# Reading a Nanobody Interface on an OmpA-like Domain

Target, an OmpA-like domain-containing protein from Legionellales: MQKRLETQGVRVITIGQNYLISIPAAAVFANNSPRVRWESYGLLNDVACYLKQFRKVAVNVNAFTGKCVSPPRDLALTAARSRAVADYLWSQNIDSRFIFTHGLGSDKPILALVKKGDQSINSRIEITFRDEVA

Starting binder, a nanobody (VHH): QVQLQESGGGLVQAGGSLRLSCAASGRIDDNYAMGWFRQAPGKEREFVAAILWSSGITNYADSVKGRFTISRDNAKNTVYLQMNSLKPEDTAVYYCAAGYNVRREEYVDYWGQGTQVTVSS

This is the structural model for those sequences.
């Protein structure tokens, strides 16, 4: 499953029992839009399936943009994007007590060289959780 | 703090319809789901239906699909369960539930007091 995610541009980072799934915004959303593209639901299904293999208490869905238009607009776009992804994961019956969303705007760039628009490497969804050992 | 109050329960003949309401007091988190569980005598409480508060996306137990419809009115802080084609097996106390994920009863943050639904043959 993880290899199939990686071929679609998804990165999975593990530190101990903590997981971070990074999804490029362009793989999920149309440019500058909170609407999930219809062709991206296959990717989101693979993410939901990957999540189901873990015992977890909280899933955090965080959204970032690489474009700094204005703080209110960047926050609104990323809030709507995180909600759209979280709502889809909920509809796929992921097993987690809490599903939190955060729109973080443009204030946490990954790279010093930031490209404009939704095609920036900093424009992404991060899903974080801790794998709870039974 | 959120308090949930159900209404609309009662006695109905098989094949009939009933509409439950659950009014919430206080602000409901945009990421919450609201929904319904039911408990028949001598049985465990089971999931019936849920709706995401913000988006309106729904989820149903297999036993009620096609017969029950969940909806919400955000302005009135209220969720509804329209129950059609009722069967004696639907007889139970119906509980309103709220939380980030209400698919399992262990994840529910707030419960209503319950309303009795009785379906007679």
């Amino acid at each position: 499953m993880q290899k199939r995610l990686e071929t679609q541009g998804v990165r999975v980072i593990t530190i101990g029992q903590n997981y971070l799934i990074s999804i490029p915004a362009a793989a999920v959303f149309a440019n500058n839009s909170p609407r999930v593209r219809w062709e991206s639901y296959g990717l989101l299904n693979d993410v939901a399936c990957y999540l189901k293999q873990f015992r977890k208490v909280a899933v955090n869905v965080n959204a970032f943009t690489g474009k700094c238009v204005s703080p209110p607009r960047d926050l609104a776009l990323t809030a709507a994007r995180s909600r759209a992804v979280a709502d889809y994961l909920w509809s796929q019956n992921i097993d987690s007590r809490f599903i939190f969303t955060h729109g973080l705007g443009s204030d946490k760039p990954i790279l010093a060289l930031v490209k404009k628009g939704d095609q920036s490497i900093n424009s992404r969804i991060e899903i974080t959780f801790r794998d709870e050992v039974a | 703090q959120v308090q949930l109050q159900e209404s609309g329960g009662g006695l109905v003949q098989a094949g009939g319809s009933l509409r439950l309401s659950c009014a919430a007091s206080g602000r409901i988190d945009d990421n919450y789901a609201m929904g319904w569980f039911r408990q028949a005598p001598g049985k465990e409480r089971e999931f019936v239906a849920a709706i995401l508060w913000s988006s309106g996306i729904t989820n149903y137990a297999d036993s009620v699909k096609g017969r029950f419809t969940i909806s919400r009115d955000n302005a009135k802080n209220t969720v509804y369960l329209q129950m059609n084609s009722l069967k004696p097996e639907d007889t139970a106390v119906y509980y309103c539930a709220a939380g980030y994920n209400v698919r399992r009863e262990e994840y529910v943050d707030y419960w209503g007091q319950g309303t009795q639904v009785t379906v007679s043959s």

Numbering runs sequentially along each chain as shown. The structures and the binding outcomes alike were predicted by computation, and no experiment stands behind them.

The target's site combined a helix (R83, D87, W90, S91), a loop (N93, D95, S96, R97) and a strand (F98, I99, F100). It offered exposed aromatic rings alongside both acidic and basic side chains. In the starting model, the binder's CDR2 lay over W90 and D87, while its CDR3 reached D95, R97 and the strand. Each mutant below was compared with the baseline, meaning the best design up to that point.

## 1. Y100W

The swap replaced one aromatic residue with a larger one in CDR3. The binder's Y100 had packed against F98 and F100 of the target.

The mutant was a better predicted binder than the starting design, and it became the baseline. W100 kept both phenylalanine contacts and added I99. The broader ring probably suited this greasy strand. Elsewhere, the binder's R103 gained a hydrogen bond to N93, while N31 lost its bond to T101.

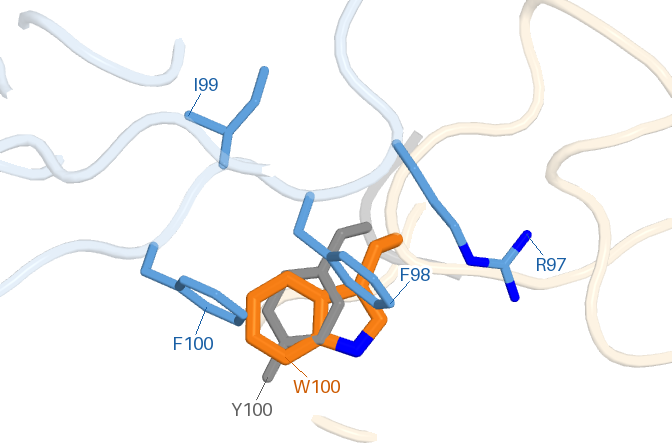
Close-up of Y100W, with the old side chain gray, the new one orange and target residues R97, F98, I99 and F100 blue. Dashes in these pictures mark polar contacts in a single prediction; the discussion ignores those that don't recur across predictions.

## 2. N101G + D109E

Two CDR3 swaps were made together. The side chain of N101 had hydrogen-bonded to the backbone of the target's S96, and D109 had formed a salt bridge with R97.

The modelled interface deteriorated sharply, so the baseline stood. Neither new residue could be placed with confidence. Glycine has no side chain with which to replace asparagine's hydrogen bond, whereas glutamate keeps the acid's charge on a longer chain. The pair was not separated, so the blame cannot be assigned.

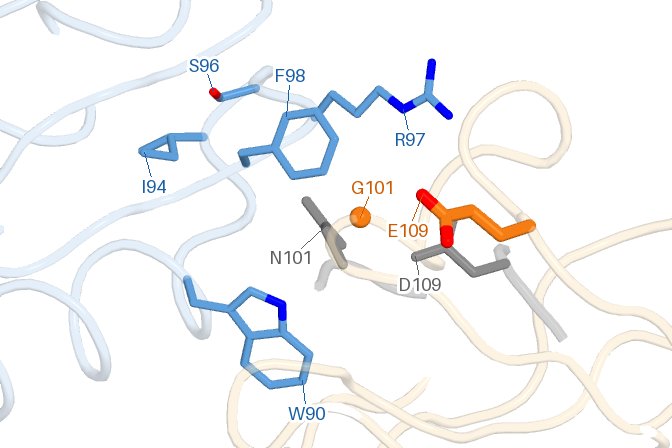
Close-up of N101G and D109E, with target residues W90, I94, S96, R97 and F98.

## 3. Y107W

Y107, also in CDR3, had hydrogen-bonded to the target's D95 and packed on S96 and R97. Its backbone made a further hydrogen bond to R97. The swap brought in a larger aromatic ring without tyrosine's hydroxyl.

In silico, the mutant outperformed the baseline by a wide margin and replaced it. W107 packed on D95, S96 and R97, though the hydrogen bonds of Y107 were gone. Broader contact seems to have outweighed them. N101 also gained a hydrogen bond to W90 and packing on R97, while A33 no longer packed on W90.

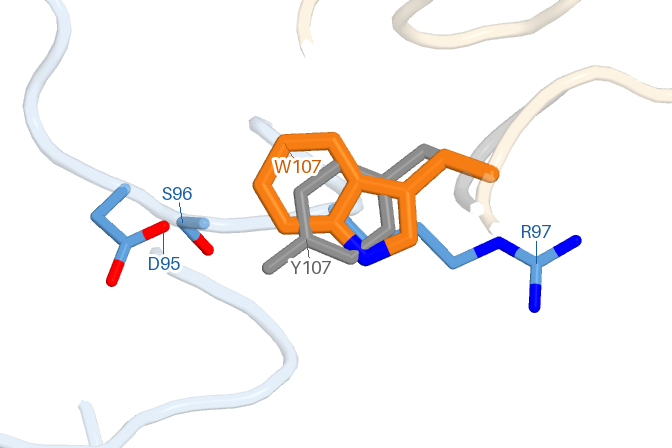
Close-up of Y107W, with target residues D95, S96 and R97.

## 4. L52H

L52 in CDR2 had packed on D87 and W90 of the target. Histidine put a more polar ring in its place.

The mutant was predicted to weaken binding, and the baseline was kept. H52 still touched W90 but lost D87, and the hydrogen bonds from S55 to D87 and from N101 to W90 disappeared as well. Packing by A33 on W90 returned without rescuing the result. A likely reason is that a polar ring covers tryptophan less favorably than leucine does.

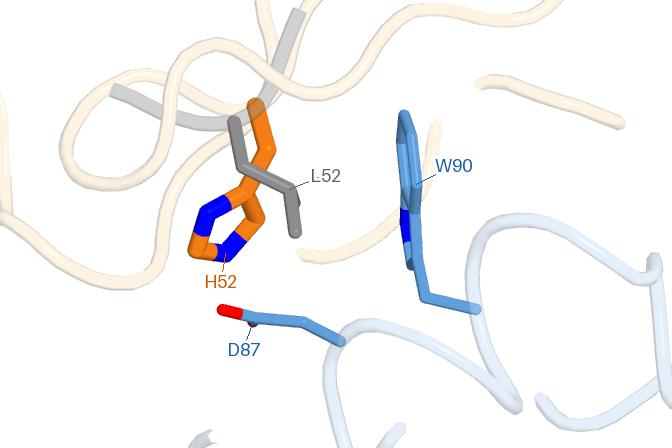
Close-up of L52H, with target residues D87 and W90.

## 5. I51Y + W100D

One swap fell in CDR2, where I51 only grazed the target's W90. The other fell in CDR3, where W100 had packed on F98 and F100.

The pair underperformed the baseline severely in silico and was not carried forward. Y51 did no more than I51 had, while D100 kept only F98. N59 and N101 picked up new hydrogen bonds to the target's backbone, but L52 and S55 lost their contacts with D87. A small, charged side chain is a poor match for phenylalanines, which may explain part of the drop. The share due to I51Y is unknown.

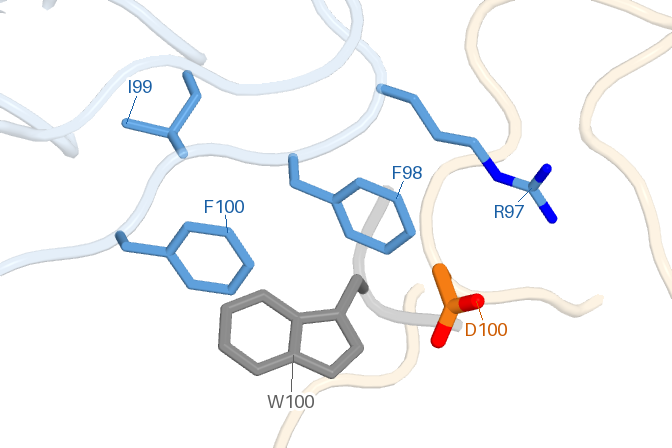
Close-up of W100D, with target residues R97, F98, I99 and F100.

## 6. W107E

The CDR3 residue W107 had packed on the target's D95, S96 and R97. This swap exchanged its ring for an acid.

Predicted binding diminished greatly, and the baseline remained. E107 had no reliable placement in the model. R97 might have welcomed a negative charge, but D95 would be expected to repel it, and the aromatic surface was lost.

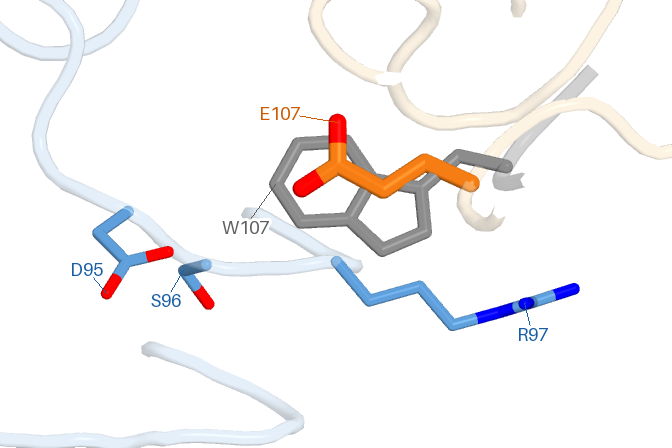
Close-up of W107E, with target residues D95, S96 and R97.

## 7. S54R + I57V

Both swaps lay in CDR2. S54 had made no lasting contact with the target, while I57 had packed on D87 and W90.

The modelled interface improved, and this mutant became the baseline. V57 held the same two contacts as isoleucine. R54 packed on R83, although the two carry like charges. The contacts therefore do not explain the gain, and neither swap can claim it alone.

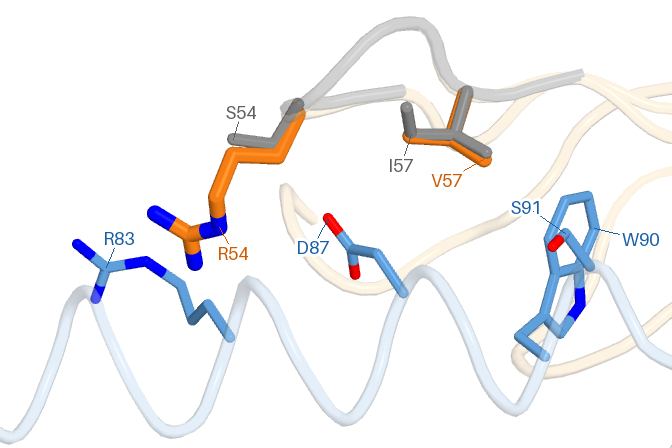
Close-up of S54R and I57V, with target residues R83, D87, W90 and S91.

## 8. N101T

N101 had hydrogen-bonded to W90 and to the backbone of S96, and had packed on R97. Threonine offered another small polar side chain.

The mutant was predicted to bind about as well as the baseline, which was retained. T101 packed on W90 and R97, and its side chain hydrogen-bonded to the backbone of S96 and R97. Keeping a compact, polar group was probably enough.

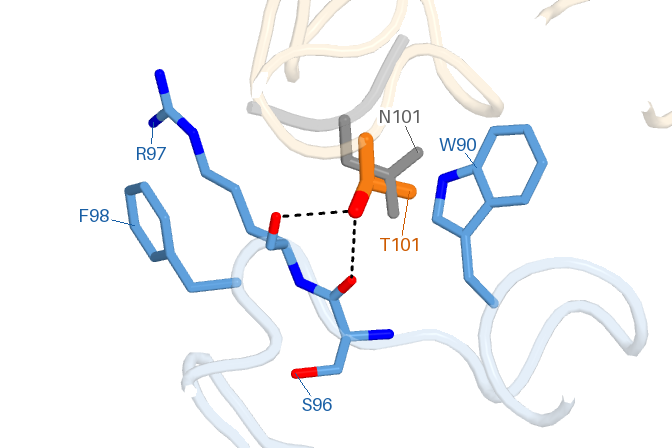
Close-up of N101T, with target residues W90, S96, R97 and F98.

## 9. W107Y

This swap returned position 107 to tyrosine in the current baseline, where W107 packed on the target's D95, S96 and R97.

It proved a poorer predicted binder, so W107 stayed. Y107 regained its hydrogen bond to D95 and still packed on S96 and R97, but N101 lost its bond to W90. The larger ring again appeared to be worth more than the hydroxyl.

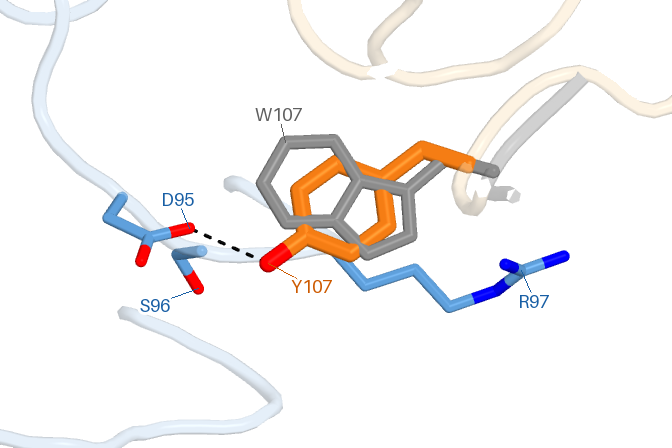
Close-up of W107Y, with target residues D95, S96 and R97.

## 10. T58K

T58, in CDR2, sat at the margin, with only marginal contact to the target's W90 and S91. Lysine added length and a positive charge.

Predicted binding was essentially unchanged, and the baseline was kept. K58 made the same faint contacts, so the new charge seems to have found no useful partner.

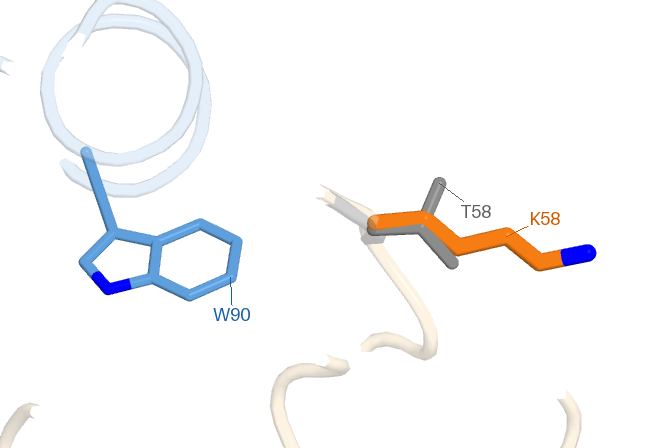
Close-up of T58K, with target residue W90.

## 11. N101F

At position 101, the hydrogen bonds to W90 and the backbone of S96, along with packing on R97, were again at stake. Phenylalanine replaced the polar side chain with a bulky, greasy one.

The mutant was predicted to weaken binding heavily, and N101 was retained. F101 packed on W90, S96 and R97, yet its side chain could not form hydrogen bonds. That loss, perhaps with the added bulk, is the likely reason.

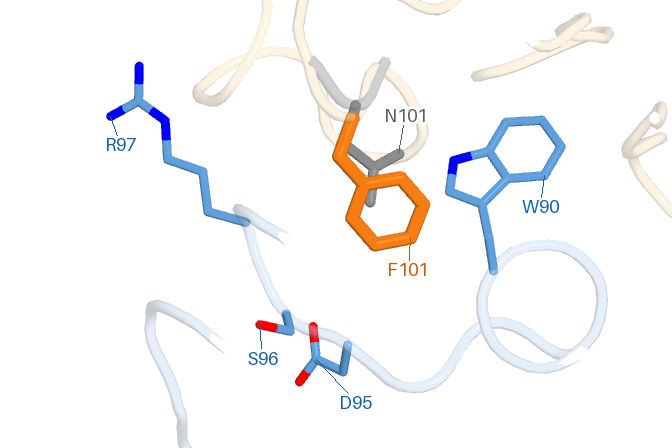
Close-up of N101F, with target residues W90, D95, S96 and R97.

## 12. R54W + R104E

In CDR2, R54 had packed on the target's R83 despite their like charges. In CDR3, R104 had formed a salt bridge with D95.

The modelled interface deteriorated, leaving the baseline in place. Neither W54 nor E104 held a stable contact. Reversing the charge at 104 set an acid near D95, a plausible source of harm, but the two swaps were not tested apart.

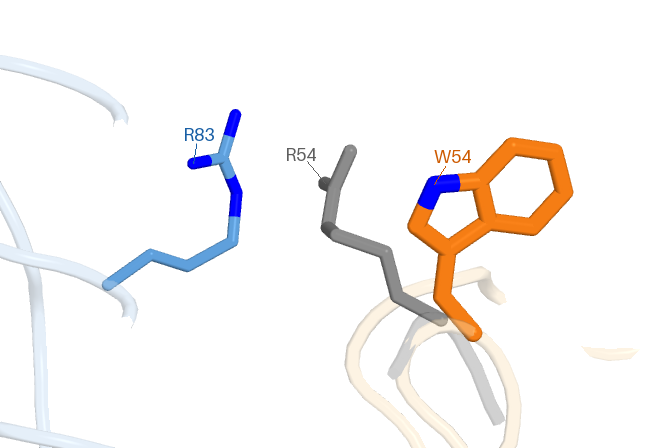
Close-up of R54W, with target residue R83.

## 13. T58S + N59Q

These CDR2 neighbors differed in their roles: T58 made only slight contact with W90 and S91, whereas N59 packed on W90 and hydrogen-bonded to N93.

The mutant came out level with the baseline, which was not replaced. S58 changed little. Q59 still packed on W90 but exchanged its bond to N93 for one to the backbone of W90. R103 also lost its bond to N93. One polar contact may have compensated for another.

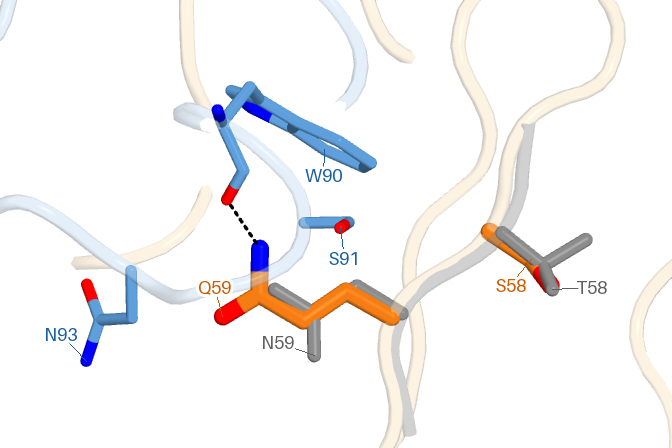
Close-up of T58S and N59Q, with target residues W90, S91 and N93.

## 14. S55L

S55 in CDR2 had hydrogen-bonded to the target's D87. Leucine is larger and cannot form that bond through its side chain.

The mutant was a far poorer predicted binder, and S55 was kept. L55 made only slight contact with D87. New contacts from A33 to W90 and from N59 to the backbone of S91 did not make up the difference. A greasy side chain facing an acid is the probable fault.

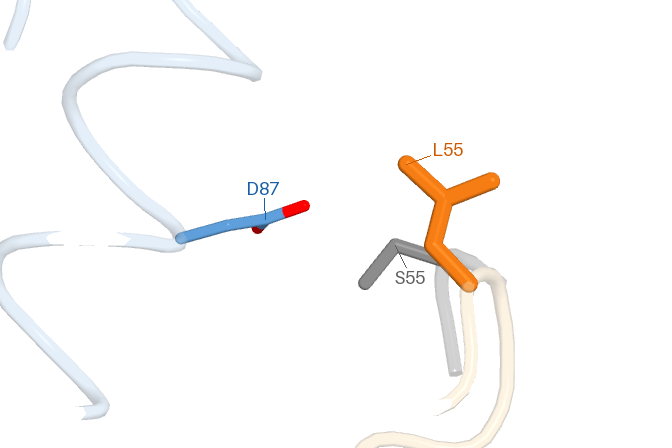
Close-up of S55L, with target residue D87.

## 15. A50N

A50, in CDR2, had packed on the target's W90. Asparagine was larger and polar.

This swap was predicted to diminish binding, and the baseline held. N50 still packed on W90, and R54 even gained a salt bridge with D87. However, V57 lost D87, and N59 lost both W90 and N93. The bulkier, polar residue may have disturbed its neighbors.

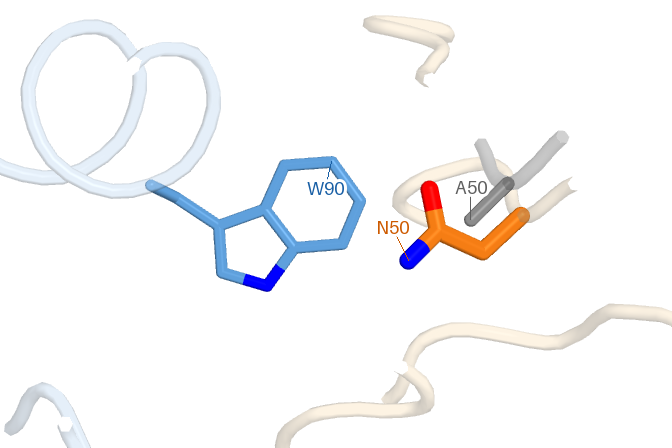
Close-up of A50N, with target residue W90.

## The best design

The overall best was the mutant from trial 7, carrying Y100W, Y107W, S54R and I57V. It was predicted to bind far better than the starting design.

Best design: QVQLQESGGGLVQAGGSLRLSCAASGRIDDNYAMGWFRQAPGKEREFVAAILWRSGVTNYADSVKGRFTISRDNAKNTVYLQMNSLKPEDTAVYYCAAGWNVRREEWVDYWGQGTQVTVSS

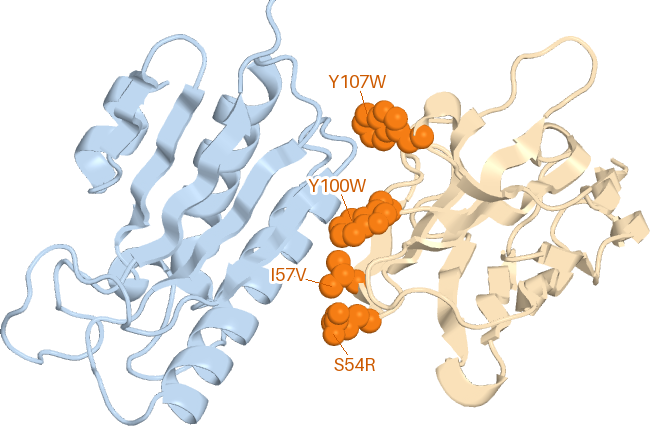
The whole complex, with the target pale blue, the binder pale orange and the side chains that differ from the start shown as orange spheres.

## What this target wants from a binder

The predictions favor broad aromatic side chains at 100 and 107. Tryptophan beat tyrosine at both, against F98 and F100 in one case and D95, S96 and R97 in the other. An acid at 107 should be avoided; one at 100 looks unwise, though it was tried only alongside I51Y.

Around W90 and D87, they favor small A50, greasy L52 and small, polar S55. Position 101 needs a compact side chain that can hydrogen-bond: asparagine and threonine did equally well, phenylalanine badly.

R104 facing D95 and D109 facing R97 make sensible charge pairs, but both were altered only in joint swaps. The benefit of R54 with V57 is likewise shared and unexplained. Position 58 tolerated change, and N59Q appeared harmless in company with T58S. The edge of the site therefore seems to offer less than its aromatic and charged center.